Mutating a nanobody against an actinomycete ATPase

The target is an ATPase from Actinomycetes, possibly a single domain of it: MSTTKRYVVTRRIHAAPQDVFRVLADPARHKDTEPGDWVRDAIDPQPITDTGQIFAINMFLEQAGGHYVMHNRVTEYDEDRTIAWEPGLLDDAGNHSPGGWFWRYDLQPDGDATAVTLTYDWTDTPQSFADQIGGMPPFPEQFIAESLATLDRAVR

The starting nanobody, numbered sequentially rather than by an antibody scheme: EVQLVESGGGLVQPGGSLRLSCAASGYTSSIDVMGWYRQAPGKGREFVAAINRSGDTYYADSVKGRFTISRDNSKNTVYLQMNSLRAEDTAVYYCAAKKGGYLYFEYWGQGTQVTVSS

All structures and binding effects described here are predicted, and none has been measured.

1. Q: The binder's Val33, in CDR1, grazes the target's Gly65, while Lys98, in CDR3, hydrogen-bonds to the backbone of the target's Ala64. What happens on changing valine 33 to threonine and lysine 98 to glycine together? A: The variant comes out far behind in the prediction, and the starting sequence remains the working design. It cannot be placed reliably on the target. Glycine has no side chain to supply the lysine's hydrogen bond, which is a plausible cause, but this round cannot separate the two mutations.

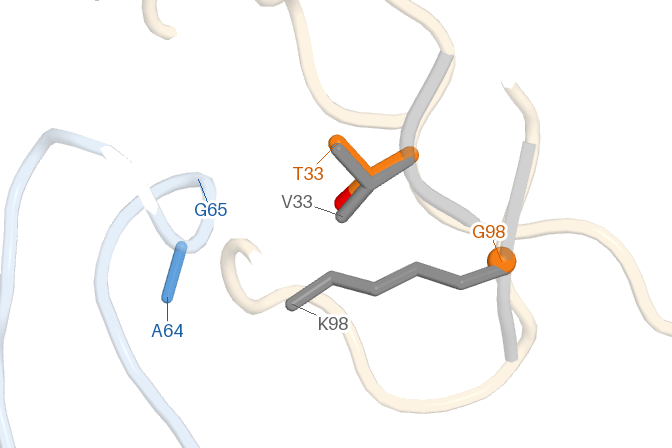
Valine 33 to threonine and lysine 98 to glycine, laid onto the earlier pose by the target's Ala64 and Gly65, with old side chains gray, new ones orange and target residues blue. Dashes in these pictures mark polar contacts in a single prediction; the text counts only contacts that most of the models share.

2. Q: In CDR2, the binder's Tyr58 rests against the target's Phe60, Glu62, Gly65 and Gly66. How does tyrosine 58 to arginine fare? A: It is a predicted loss and is set aside. Arg58 still meets Phe60 and forms a salt bridge with Glu62, and the binder's Tyr104 picks up the target's Leu89, but the contacts with the glycines disappear. Glycines leave their backbone exposed for a flat ring to lie on, and a charge pair apparently does not make up for losing that fit.

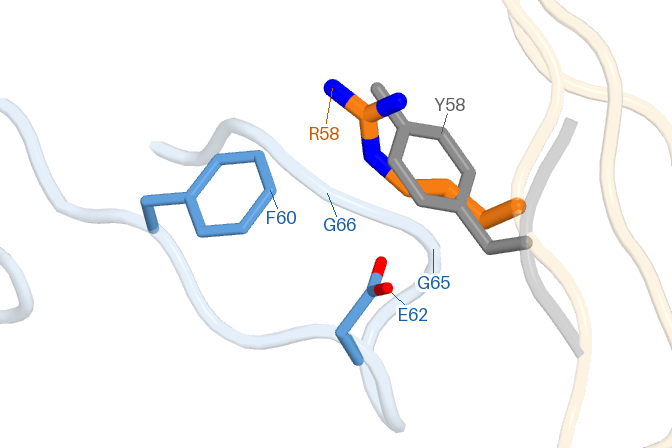
Tyrosine 58 to arginine, with the target's Phe60, Glu62, Gly65 and Gly66.

3. Q: Does tyrosine 58 to tryptophan, which puts a larger ring system against that same target patch, help or hurt? A: Predicted binding is weaker, so the tyrosine stays. Trp58 touches the same residues, and the binder's Val33 settles against the target's Gly65. The contacts do not explain the loss, although the bulkier side chain may sit less comfortably.

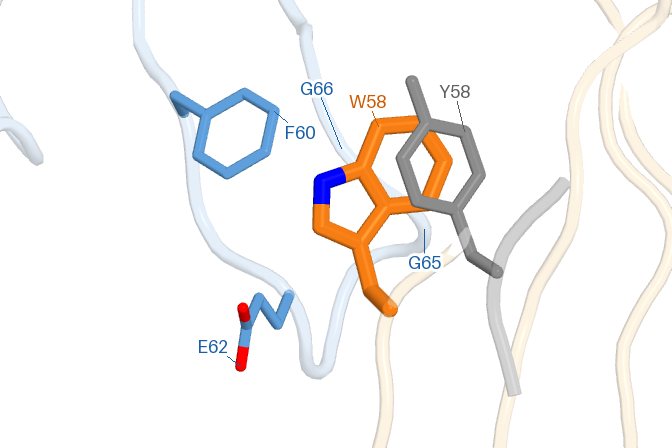
Tyrosine 58 to tryptophan, beside the target's Phe60, Glu62, Gly65 and Gly66.

4. Q: What about tyrosine 58 to aspartate, again replacing the ring that covers the target's Phe60, Glu62 and neighboring glycines? A: This is a much poorer predicted binder and is dropped. No dependable pose emerges. Aspartate is probably too short to cover the patch, and it would bring a negative charge close to that of Glu62.

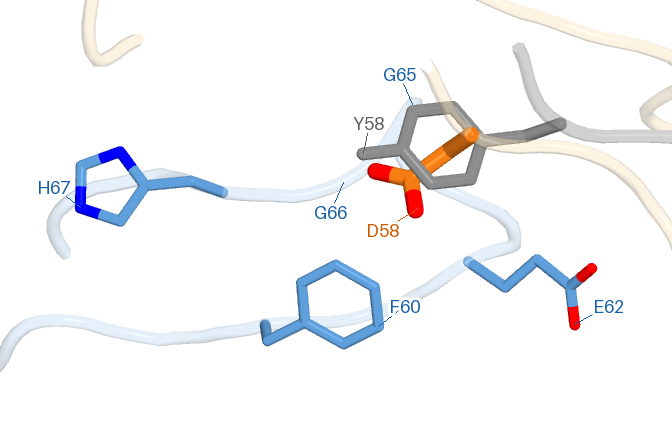
Tyrosine 58 to aspartate, with the target's Phe60, Glu62, Gly65, Gly66 and His67.

5. Q: The binder's Lys99, in CDR3, has no consistent contact with the target. What does lysine 99 to histidine do? A: The mutation is predicted to be neutral, and the working design is unchanged. His99 finds no lasting partner either, which suggests that this side chain contributes little to the interface.

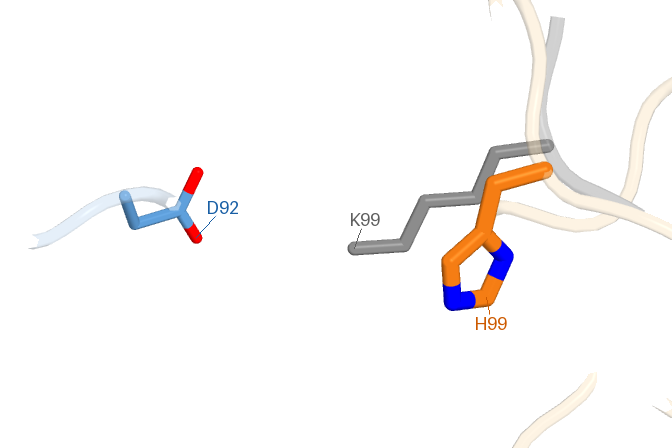
Lysine 99 to histidine, shown with the target's Asp92.

6. Q: Further along CDR3, Leu103 nestles against the target's Tyr68, Met70 and Trp101, and Tyr104 against the target's Phe129 and Gln132. What follows from leucine 103 to alanine combined with tyrosine 104 to glutamine? A: The result is a large predicted loss, and neither mutation is kept. The modelled binder has no trustworthy position on the target. Trimming both side chains at once may remove too much contact with this largely hydrophobic surface, though the share of each is unknown.

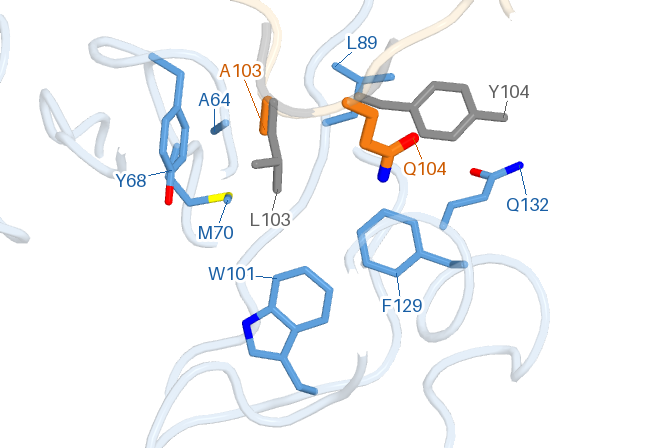
Leucine 103 to alanine and tyrosine 104 to glutamine, among the target's Ala64, Tyr68, Met70, Leu89, Trp101, Phe129 and Gln132.

7. Q: How does leucine 103 to glutamate fare alone, placing a charge where the leucine meets the target's Tyr68, Met70 and Trp101? A: Predicted binding is about the same, and the leucine is retained. The pose shifts, however, with Glu103 lying against the target's Leu61 and Tyr68 and hydrogen-bonding to the latter. The binder's Lys98 and Gly101 lose their hydrogen bonds to the target's Ala64 and Val69. In exchange, its Arg45 and Asn52 bond to the backbone of the target's Gln132 and Gly65 respectively, and Val33 leans on Gly65. These gains and losses seem to cancel, so a level outcome can conceal a rearranged interface.

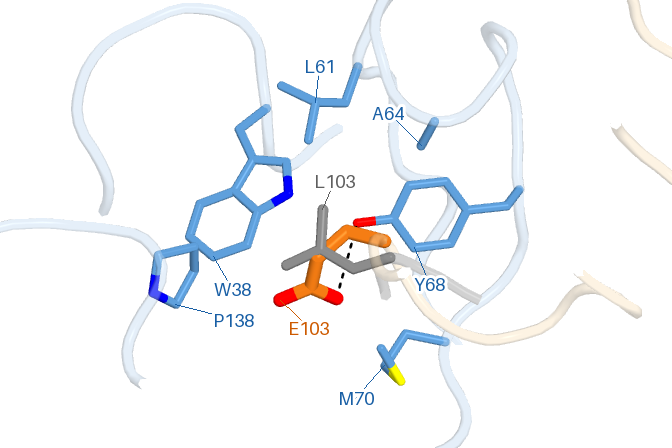
Leucine 103 to glutamate, with the old binder laid onto the new pose near the target's Trp38, Leu61, Ala64, Tyr68, Met70 and Pro138.

8. Q: The binder's Gly101, in CDR3, makes a backbone-to-backbone hydrogen bond with Val69, on a strand of the target. What is the effect of glycine 101 to aspartate? A: The variant comes out ahead in the prediction and becomes the working design. Asp101 preserves the hydrogen bond and also presses against Val69, while the binder's Tyr104 reaches the target's Leu89. The added contact may help, as may a less flexible loop once the glycine is gone. No salt bridge appears, so there is no clear role for the charge.

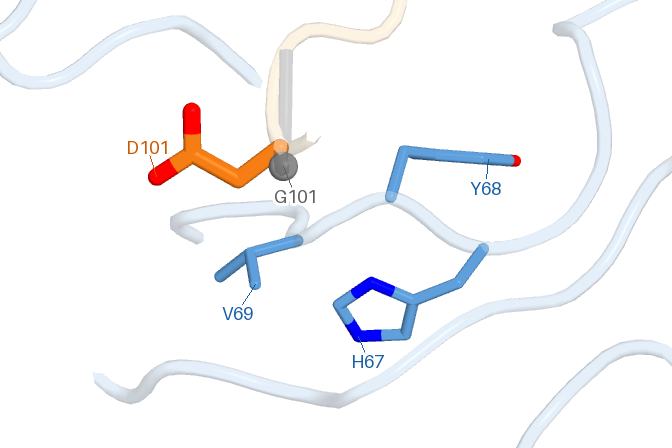
Glycine 101 to aspartate, alongside the target's His67, Tyr68 and Val69.

9. Q: With Asp101 in place, the binder's Tyr58 still covers the target's Phe60, Glu62, Gly65 and Gly66. What comes of tyrosine 58 to phenylalanine? A: There is essentially no predicted change, and tyrosine is carried forward. Phe58 makes the same contacts, and the binder's Tyr102 gains one with the target's Leu89. The hydroxyl looks dispensable. Taken with the arginine, tryptophan and aspartate rounds, this suggests that the patch suits a single six-membered aromatic ring.

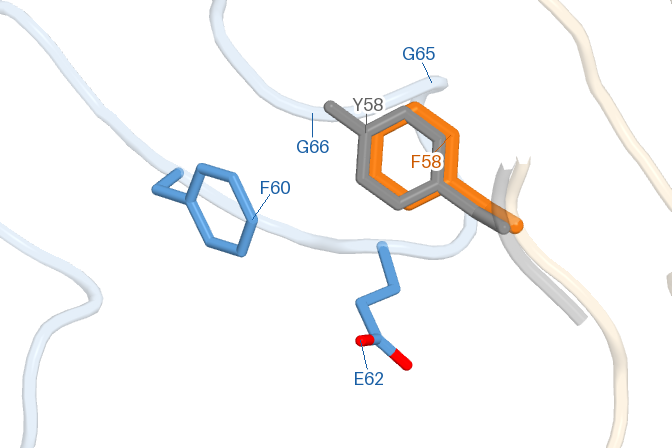
Tyrosine 58 to phenylalanine, next to the target's Phe60, Glu62, Gly65 and Gly66.

10. Q: The binder's Ala50, in CDR2, only brushes the target's Gly65. Where does alanine 50 to valine leave the design? A: It gives a better predicted binder, and Val50 joins Asp101 in the working design. The valine lightly touches the target's Glu62, Gln63 and Gly65. The binder's Asn52 gains a hydrogen bond to the Gly65 backbone, while its framework residue Tyr37 loses one to the Gln63 backbone. The branched side chain may fill a little spare room beside this turn of the target, although such faint contacts are only a partial explanation.

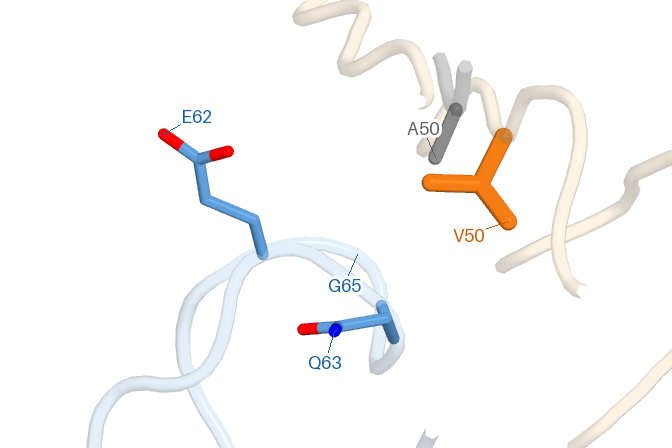
Alanine 50 to valine, facing the target's Glu62, Gln63 and Gly65.

11. Q: The binder's Lys98 now lies against the target's Ala64 as well as hydrogen-bonding to its backbone. How does lysine 98 to tyrosine compare? A: Predicted binding is far weaker, and the lysine stays. Tyr98 keeps both the hydrogen bond and the contact with Ala64, so the contacts do not account for the drop. Lysine's slender shape or its charged tip may matter here.

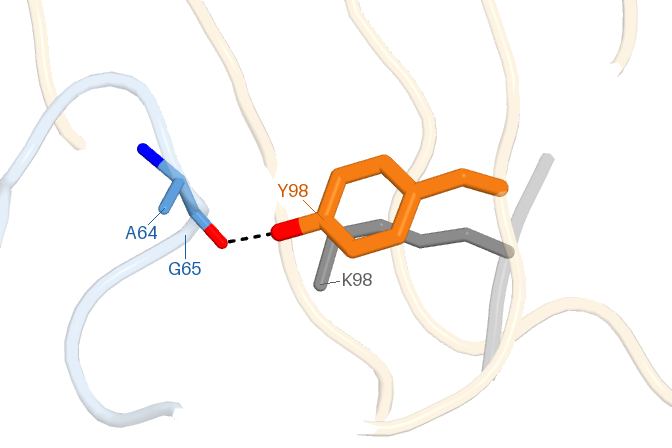
Lysine 98 to tyrosine, with the target's Ala64 and Gly65.

12. Q: The binder's Val33 sits against the target's Gly65, close to where Lys98 holds Ala64. What results from valine 33 to glycine together with lysine 98 to arginine? A: The pair is predicted to be strongly deleterious and is discarded. No convincing pose is found. Arginine preserves the positive charge but has a broader tip, and glycine gives up the valine's contact. Either could be responsible.

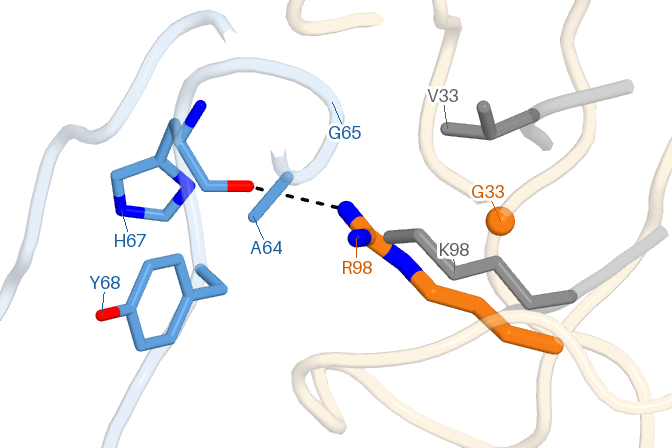
Valine 33 to glycine and lysine 98 to arginine, near the target's Ala64, Gly65, His67 and Tyr68.

13. Q: The binder's Phe105, in CDR3, uses its backbone to hydrogen-bond with the target's Gln132. What does phenylalanine 105 to glutamate bring? A: It brings a large predicted loss, so Phe105 remains. The complex can no longer be modelled with confidence. Glutamate could in principle make the same backbone bond, so the ring probably does something more, perhaps supporting the shape of CDR3. The new charge may also be unwelcome.

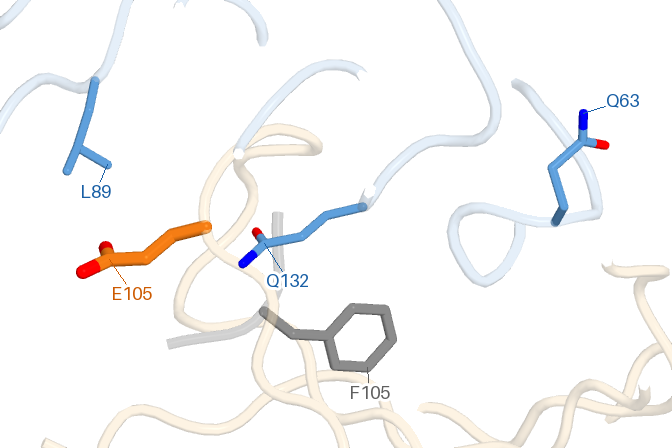
Phenylalanine 105 to glutamate, with the target's Gln63, Leu89 and Gln132.

14. Q: In CDR3, Gly100 skims the target's His67 and Tyr68. What happens with glycine 100 to aspartate? A: The prediction is about level, and the mutation is not adopted. Asp100 makes only the same glancing contacts. Unlike the aspartate at binder position 101, it seems to find nothing further to rest against.

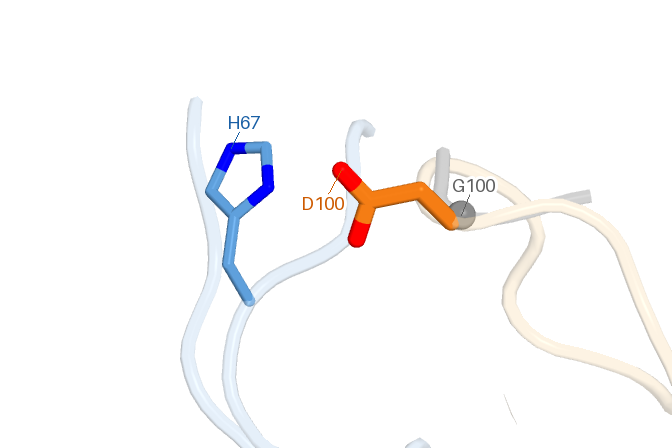
Glycine 100 to aspartate, beside the target's His67.

15. Q: The binder's Tyr102 lies against the target's Leu89, and Tyr104 against Leu89 and Phe129. How do tyrosine 102 to histidine and tyrosine 104 to asparagine fare together? A: They give a predicted gain, and both enter the working design. His102 only grazes the target's Tyr68 and Leu89. Asn104 keeps the contact with Phe129, meets Gln132 and hydrogen-bonds to it, while the binder's Phe105 now pairs backbone to backbone with Gln132. Smaller side chains may let the loop fit more closely against this target helix, but neither mutation can be credited alone.

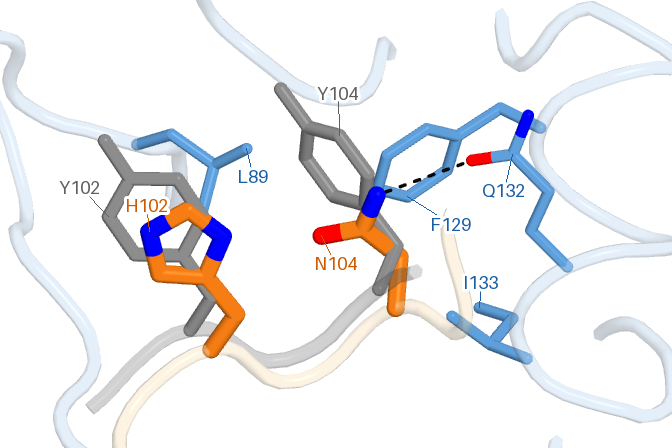
Tyrosine 102 to histidine and tyrosine 104 to asparagine, with the target's Leu89, Phe129, Gln132 and Ile133.

The best design overall carries alanine 50 to valine, glycine 101 to aspartate, tyrosine 102 to histidine and tyrosine 104 to asparagine. It is a far better predicted binder than the start, with a confidently modelled interface.

Its sequence is: EVQLVESGGGLVQPGGSLRLSCAASGYTSSIDVMGWYRQAPGKGREFVAVINRSGDTYYADSVKGRFTISRDNSKNTVYLQMNSLRAEDTAVYYCAAKKGDHLNFEYWGQGTQVTVSS

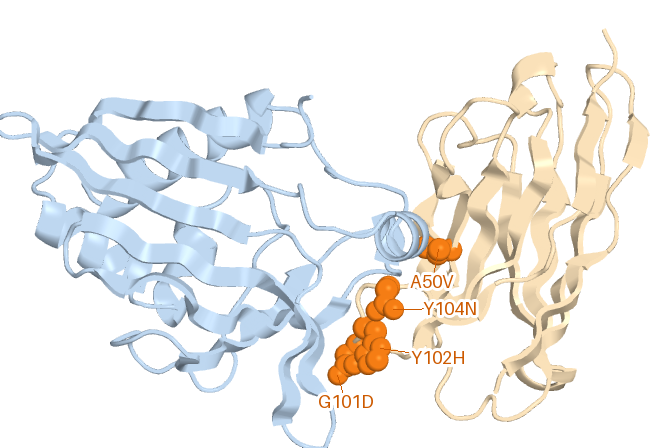
The whole final complex, with the target pale blue, the binder pale orange and the side chains that differ from the start as orange spheres.

Along the target's stretch from Phe60 to Gly66, the predictions favor close packing and hydrogen bonds to exposed backbone. That means tyrosine or phenylalanine at binder position 58, valine over alanine at 50, and lysine at 98 to engage the target's Ala64. In the final model, the binder's Val33 and Asn52 meet the target's Gly65, and the framework's Phe47 and Tyr37 hold Gln63, with the Tyr37 hydrogen bond present again.

In CDR3, the predictions favor aspartate over glycine at 101, against the target's Val69. Leu103 supplies hydrophobic contact with the target's Tyr68, Met70, Trp101 and Ile133, though glutamate is tolerated in a shifted pose. The smaller, polar His102 and Asn104 are favored as a pair, with Asn104, Phe105 and the framework's Trp108 gathered around the target's Gln132. Binder positions 99 and 100 appear indifferent to the substitutions tried.

The predictions argue against arginine, aspartate or tryptophan at binder position 58, tyrosine at 98 and glutamate at 105. They also disfavor changing Val33 and Lys98 together, or pairing alanine at 103 with glutamine at 104.